# A minibinder against a DUF6504 domain-containing protein

The starting design was a 79-residue minibinder set against a DUF6504 domain-containing protein from Chloroflexota. All structures and effects on binding described here were computed rather than measured.

Target sequence: MAAGEETAVEAHFSPTGAISPRRFTWRGSTVAVEGIGRCWKEVGKRCFGVLAAGGRHFELRLDEKTLRWQVSSVLASRIVA

Starting binder: GSEEEPEAIVPVNPEAEGRSALDVLMEPVRAFRAANGDDGSAVVVAPVDERELSPYQRRLAASGKYRFYRLRRRRRRSR

Computed backbone of the complex, before any changes:
Amino acid sequence: MAAGEETAVEAHFSPTGAISPRRFTWRGSTVAVEGIGRCWKEVGKRCFGVLAAGGRHFELRLDEKTLRWQVSSVLASRIVA
Amino acid sequence: GSEEEPEAIVPVNPEAEGRSALDVLMEPVRAFRAANGDDGSAVVVAPVDERELSPYQRRLAASGKYRFYRLRRRRRRSR
Repeated sequence: MAAGEETAVEAHFSPTGAISPRRFTWRGSTVAVEGIGRCWKEVGKRCFGVLAAGGRHFELRLDEKTLRWQVSSVLASRIVA
Repeated sequence: GSEEEPEAIVPVNPEAEGRSALDVLMEPVRAFRAANGDDGSAVVVAPVDERELSPYQRRLAASGKYRFYRLRRRRRRSR
């Protein structure tokens, strides 16, 4: 949907293999994840809707094949569906 | 013993023979858990800043074939 950009993500890996993103880079700054909303899968990707400071929402996508993460900012109008 | 948080820097080759890079990463993650008294806590995984790599590791990263990840044990809360 919206074009993502590559990011660096610190994530927690649980013993069961669950992955929880905790911090990522956005526009040169580290952004802390304050909450994880929905999680879903796309072909070859694990996807996360996350909440950050200031009411900001982002989508993080982990490409399982490459371990590269992409992030896109989520506009408020898209969140209110 | 030691009370320092254990950590490791591991290489991941995402092009390894038809395996997903996530599957490749899970091998050292499991080894890290086993080596550090697997207590059920999550392993913290983060990419390593290029400035934190050794000259040898930087050459491997620059080849485009490897990326390096820092594994840390999540610190157990005492309170």

The binder's second strand paired with a target strand, Val43 and Val45 making backbone hydrogen bonds to target Phe13 and Ala11. Its first helix laid Ala21, Leu22, Leu25 and Met26 over a hydrophobic patch formed by target Phe13, Ile19 and Leu67. The third strand met the target from Thr66 to Arg68. Each variant was made from the best design so far, called the template.

## Serine in place of Gly1

Gly1, at the binder's amino terminus, had no lasting contact with the target. With serine there, predicted binding held, and the template stayed. Serine was equally uninvolved, although binder Arg67 lost its hydrogen bond to target Thr66.

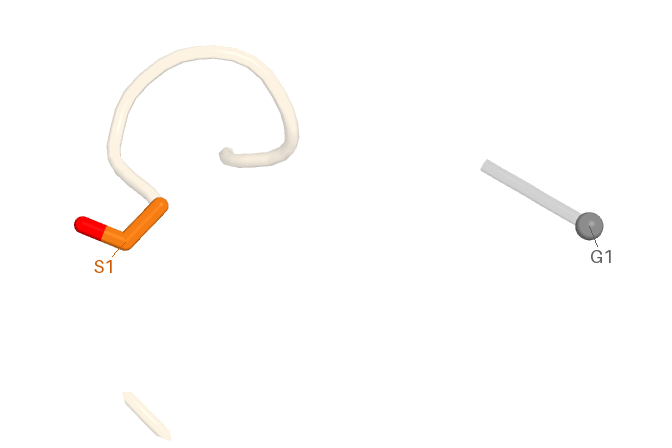
Serine (orange) in place of Gly1 (gray), with no target residue (blue in other close-ups) near enough to draw. These views use one predicted model apiece and draw its polar contacts as dashes; the discussion ignores those that don't recur across predictions.

## Threonine, leucine and tryptophan in place of Ala42, Ala46 and Arg67

Binder Ala42 and Ala46 rested on target His12 and Glu10, while Arg67 bonded to the backbone of target Thr66 and lay against Arg68. Introducing the three substitutions brought a steep decline in predicted binding. The complex could not be modelled reliably, and no single substitution could be blamed.

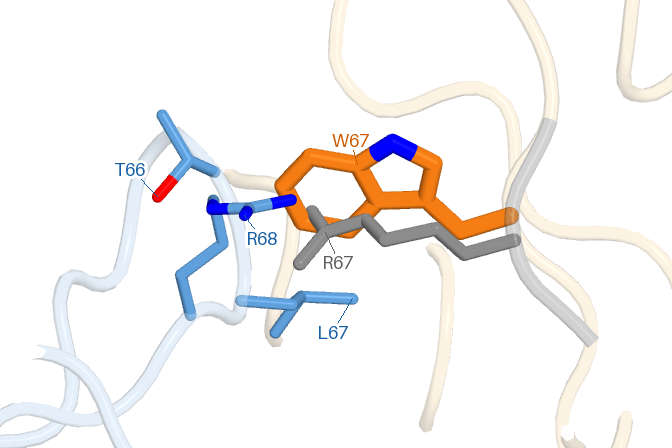
Tryptophan in place of Arg67, with target Thr66, Leu67 and Arg68.

## Tryptophan in place of Arg33

Arg33, on the binder's first helix, leaned on target Pro15. With tryptophan, predicted affinity decreased relative to the template. The new residue met target His12 and bonded to the Phe13 backbone, but the binder shifted, parting its Leu25 from Phe13 and breaking the bond from its Ala21 to target Lys65. Accommodating the bulky indole probably unseated the helix.

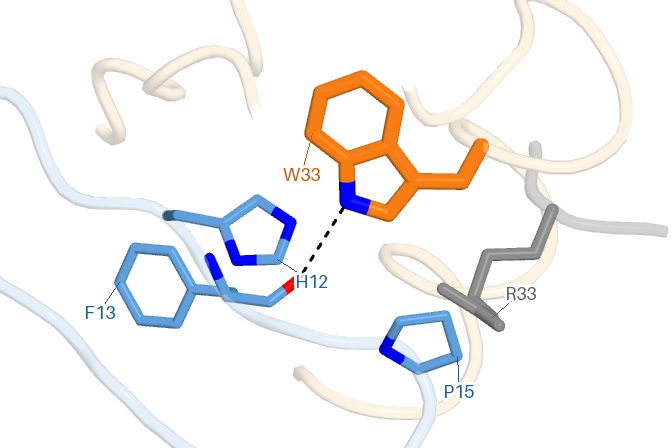
Tryptophan in place of Arg33, with target His12, Phe13 and Pro15.

## Valine in place of Arg67

Arg67, on the binder's third strand, bonded to the target backbone while lying near the like charge of target Arg68. Valine's predicted consequence was weaker binding. It only grazed target Thr66 and Arg68, suggesting that arginine's reach and hydrogen bonding outweighed any repulsion.

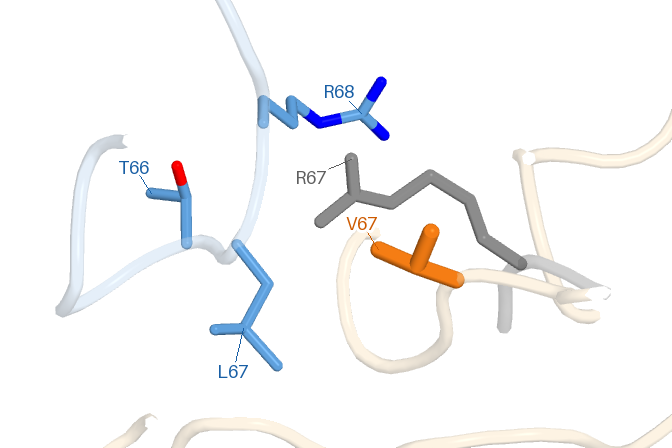
Valine in place of Arg67, with target Thr66, Leu67 and Arg68.

## Proline, glutamate and valine in place of Ser41, Ala46 and Arg67

Binder Ser41 brushed target Pro15, Ala46 touched Glu10, and Arg67 reached Thr66 and Arg68. Together the substitutions produced a large drop in predicted binding, with no dependable placement of the binder. Valine had been unfavorable alone, and glutamate may have added repulsion from target Glu10, but its effect was not separated from proline's.

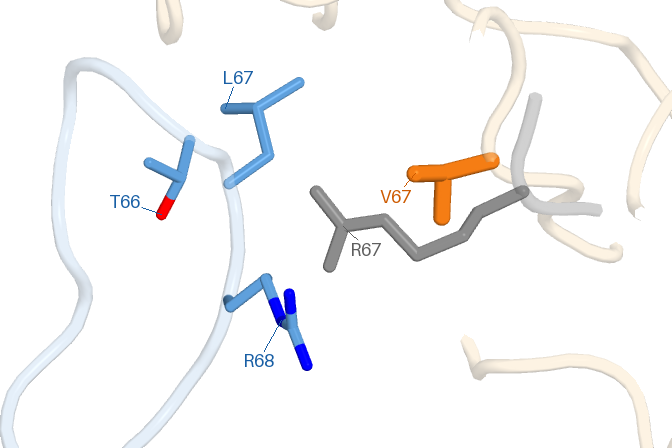
Valine in place of Arg67 in the triple variant, with target Thr66, Leu67 and Arg68.

## Asparagine in place of Tyr69

Tyr69, on the binder's third strand, lay against target Leu67. With asparagine, predicted affinity fell far below the template's. No trustworthy arrangement emerged to explain this, though a small polar residue may have undermined hydrophobic packing, perhaps within the binder itself.

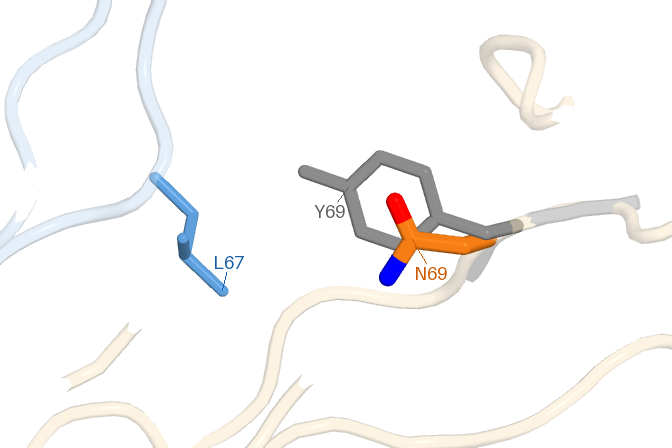
Asparagine in place of Tyr69, with target Leu67.

## Leucine in place of Pro14

Pro14, in a binder loop, sat against target Thr66. With leucine there, predicted binding improved, and this variant became the template. Leucine only skimmed Thr66, while binder Arg33 gained a hydrogen bond to the backbone of target Phe13. The local contact explained little; releasing proline's constraint may have let the binder settle differently.

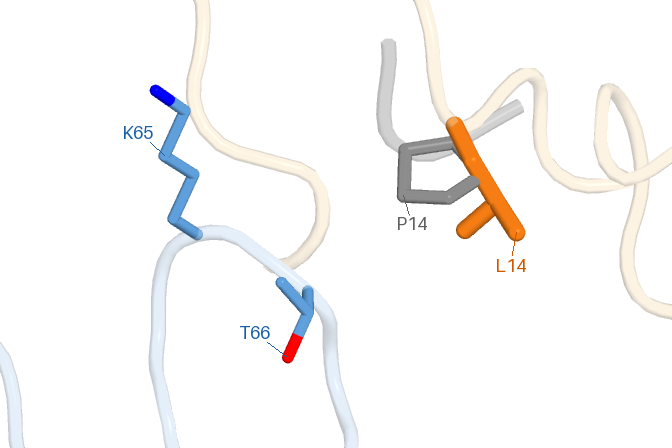
Leucine in place of Pro14, with target Lys65 and Thr66.

## Serine in place of Arg67

Binder Arg67 now bonded to the backbones of target Thr66 and Leu67 and still lay along Arg68. Introducing serine brought a decline in predicted binding. It kept no contact with the target, and binder Arg33 lost its new bond. Like valine, serine was probably too short.

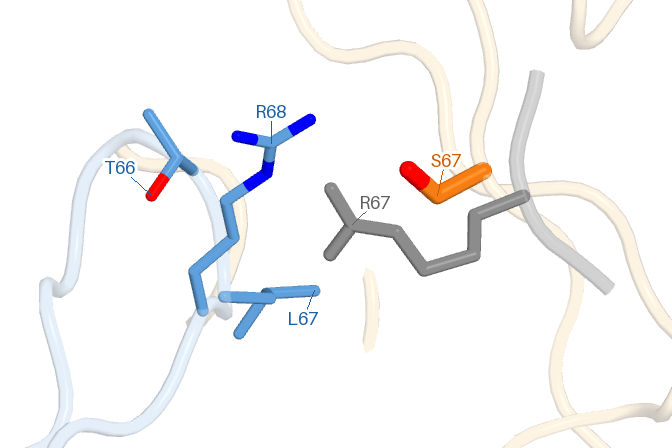
Serine in place of Arg67, with target Thr66, Leu67 and Arg68.

## Alanine, isoleucine and lysine in place of Leu25, Val43 and Arg67

Binder Leu25 covered target Phe13 and Leu67, Val43 paired with Phe13, and Arg67 bonded to Thr66 and Leu67. This variant's computed affinity decreased relative to the template. Isoleucine preserved the strand pairing, but alanine scarcely reached target Leu67, and lysine touched it without hydrogen bonding. Either loss could have contributed.

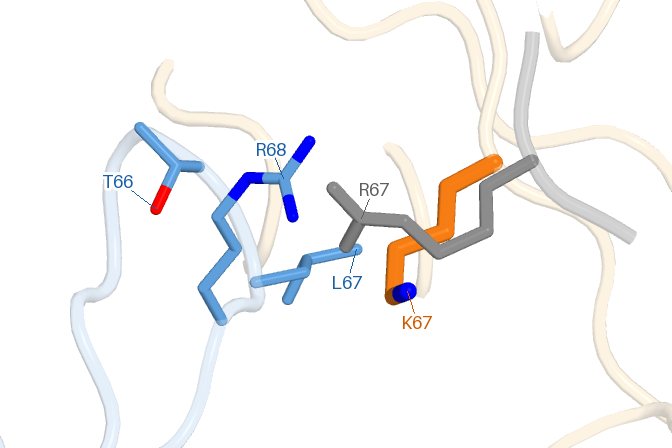
Lysine in place of Arg67, with target Thr66, Leu67 and Arg68.

## Prolines in place of Ser2 and Asp49, and methionine in place of Tyr69

Binder Ser2 and Asp49 lay in loops outside the interface, whereas Tyr69 touched target Leu67. The predicted consequence was better binding, and all three substitutions entered the template. None of the new residues engaged the target consistently, though binder Arg67 now rested on Leu67. The prolines may have stiffened their loops while methionine kept its site hydrophobic, but the credit could not be divided.

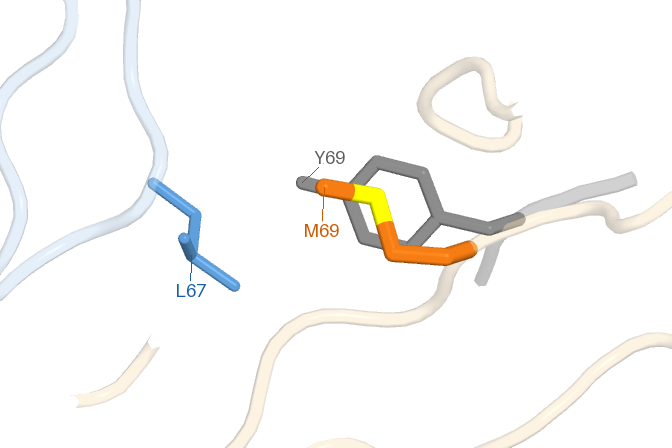
Methionine in place of Tyr69, with target Leu67.

## Proline in place of Ala42

Ala42, just before the binder's second strand, contacted target His12. Introducing proline gave an improvement in predicted binding, and it was carried forward. The His12 contact remained, and binder Met26 now reached target Ile19. Proline plausibly held the backbone in a shape suited to strand pairing.

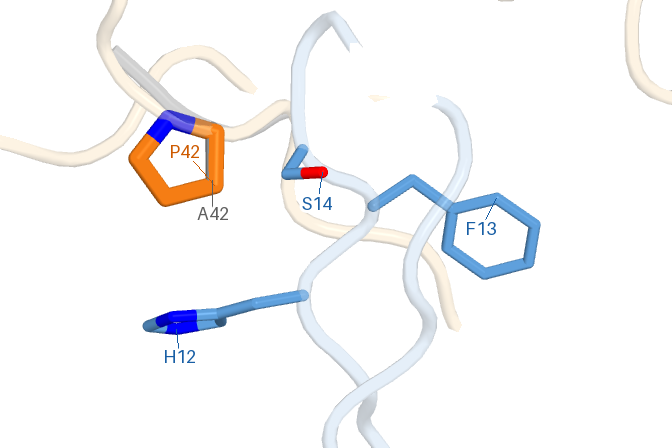
Proline in place of Ala42, with target His12, Phe13 and Ser14.

## Proline in place of Leu14

Binder Leu14 by now lay against both target Thr66 and Leu67. With proline restored, modelled affinity decreased relative to the template. Proline touched only Thr66, and binder Leu22 lost contact with target Arg46 and Leu62. Leucine, which was retained, apparently helped seat the nearby helix.

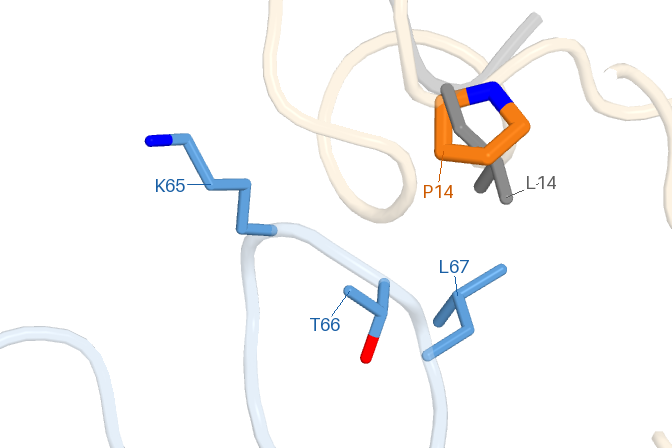
Proline in place of Leu14, with target Lys65, Thr66 and Leu67.

## Aspartate in place of Asn13

Asn13, on the binder's first strand, had no regular partner on the target. With aspartate, predicted binding held, and the template was kept. Aspartate likewise stayed out of the interface, and a new contact between binder Val29 and target Phe13 brought no evident benefit.

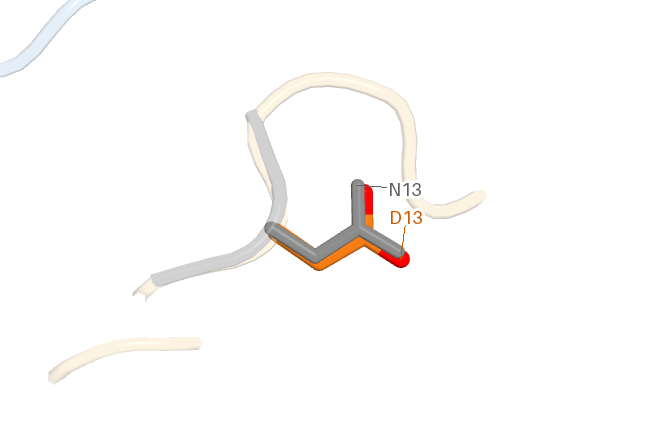
Aspartate in place of Asn13, with no target residue near enough to draw.

## Phenylalanine, valine and tryptophan in place of Leu14, Leu22 and Pro47

Binder Leu14 touched target Thr66 and Leu67, and Pro47 touched Ala8. Binder Leu22 nestled among target Phe13, Ile19, Arg46, Leu62, Glu64 and Leu67. These substitutions together brought a sharp decline in predicted binding and left the binder's position uncertain. Valine may have underfilled its site, or the aromatic rings crowded theirs.

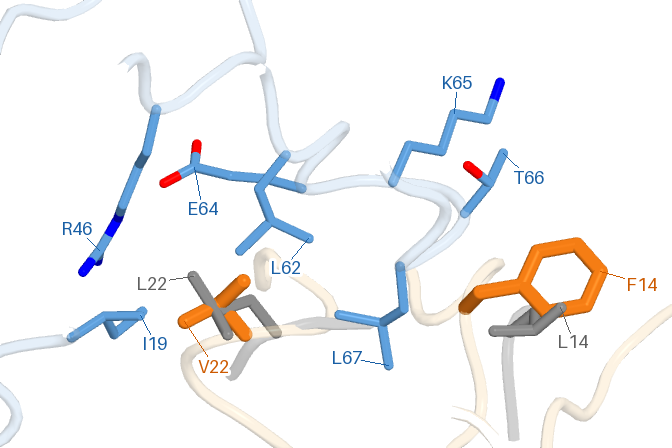
Valine in place of Leu22 and phenylalanine in place of Leu14, with target Ile19, Arg46, Leu62 and Glu64 through Leu67.

## Tyrosine in place of Arg33

Binder Arg33 now bonded to the backbones of target Phe13 and Ser14 while leaning on Pro15. With tyrosine, predicted affinity roughly matched that of the template, which kept arginine. Tyrosine bonded to Phe13 and lay against Ser14 and Pro15, although binder Met26 and Arg74 lost touch with target Ile19 and His12. Smaller than tryptophan, it seemed able to do much of arginine's work.

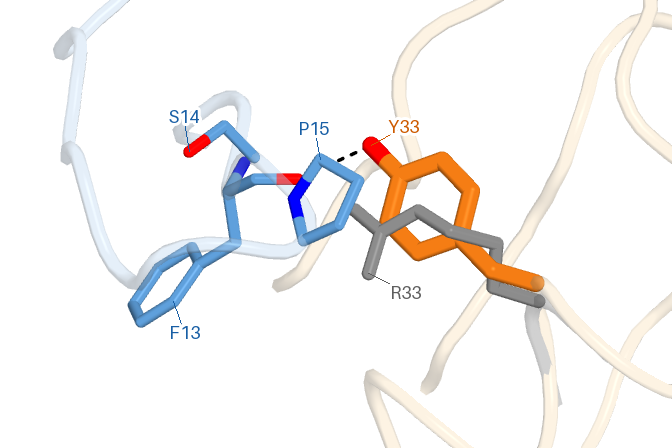
Tyrosine in place of Arg33, with target Phe13, Ser14 and Pro15.

## Arginine in place of Glu17

Glu17, in a binder loop, made no persistent target contact. Reversing its charge left predicted binding about level and the template unchanged. Arginine found no partner either, which probably explained the indifference.

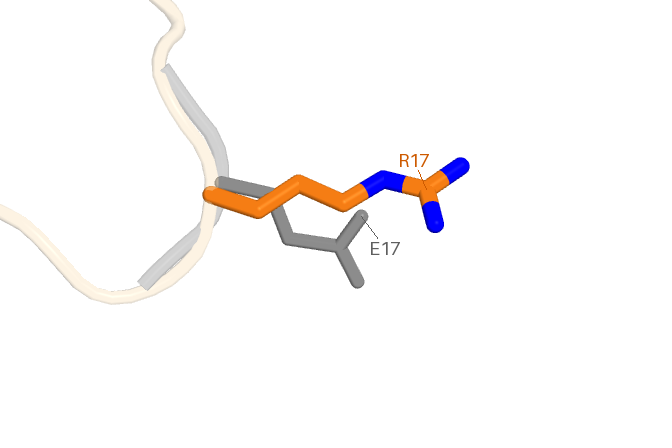
Arginine in place of Glu17, with no target residue close enough to show.

## Arginine in place of Leu25

Leu25, on the binder's first helix, bridged target Phe13 and Leu67. Introducing arginine caused a large loss of predicted binding. It instead lay against target Lys65 and bonded to its backbone, while binder Ala21 lost its hold on Glu64 and Leu67, and Leu22 left Phe13. The hydrophobic patch seemingly could not accommodate a charge.

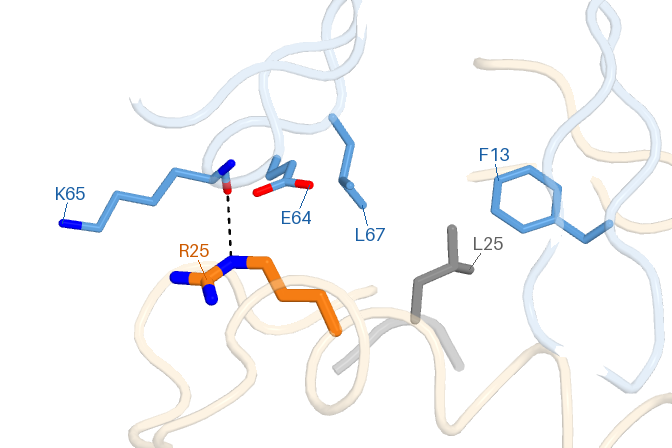
Arginine in place of Leu25, with target Phe13, Glu64, Lys65 and Leu67.

## Glutamate in place of Asp23

Asp23 sat on the same helix without engaging the target. With glutamate, expected affinity was about equal to the template's, and the substitution was not kept. Binder Val29 gained contact with target Phe13, but glutamate stayed clear, presumably making this a mild surface change.

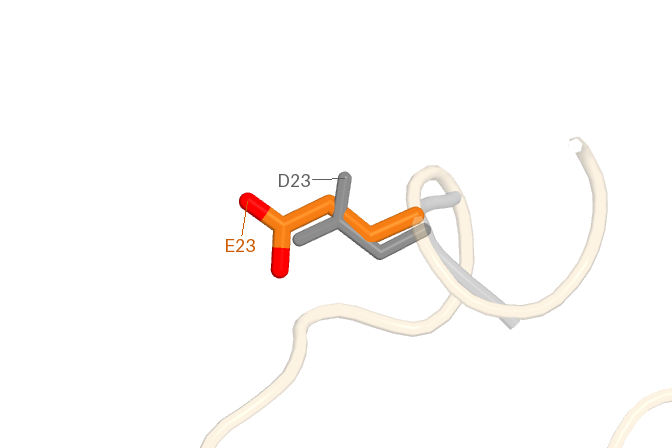
Glutamate in place of Asp23, with no target residue within drawing range.

## Lysine in place of Pro42

Binder Pro42 rested on target His12 at the entrance to the paired strand. With lysine, predicted binding worsened greatly. Lysine touched both His12 and Phe13, while binder Met26 lost target Ile19. These contacts hardly explained so large a fall; lost rigidity or the added bulk and charge may have mattered.

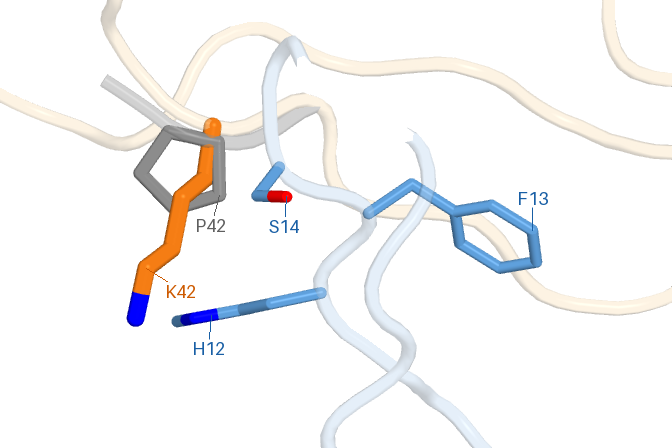
Lysine in place of Pro42, with target His12, Phe13 and Ser14.

## The resulting design and the target's preferences

The best design carried prolines in place of Ser2, Ala42 and Asp49, leucine in place of Pro14, and methionine in place of Tyr69. Its interface was modelled with confidence, and it was predicted to bind far better than the starting design.

Final binder: GPEEEPEAIVPVNLEAEGRSALDVLMEPVRAFRAANGDDGSPVVVAPVPERELSPYQRRLAASGKYRFMRLRRRRRRSR

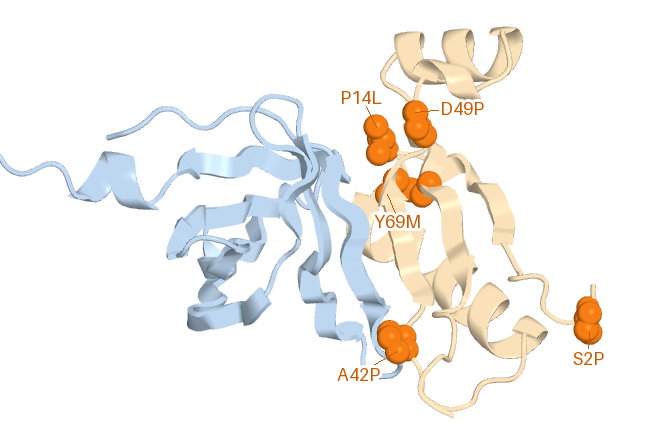
The final complex, with the target pale blue, the binder pale orange and side chains that differ from the start as orange spheres.

The predictions favored a binder that paired its strand, through Val43 and Val45, with target Phe13 and Ala11, and covered the patch around target Phe13, Ile19 and Leu67 with nonpolar helix residues: Ala21, Leu22, Leu25 and Met26. In the binder's flanking loops they preferred leucine at position 14 and proline at 42. At the rim they favored long side chains able to hydrogen-bond to the target backbone, namely arginine or tyrosine at 33 and arginine at 67, despite the neighboring positive charge. Position 69 accepted tyrosine or, alongside other substitutions, methionine, while the changes at 1, 13, 17 and 23 mattered little.

The predictions argued against arginine at binder position 25, tryptophan at 33, lysine at 42, short side chains at 67 and asparagine at 69. A new contact tended not to pay when it came with a disturbance of the helix on the hydrophobic patch.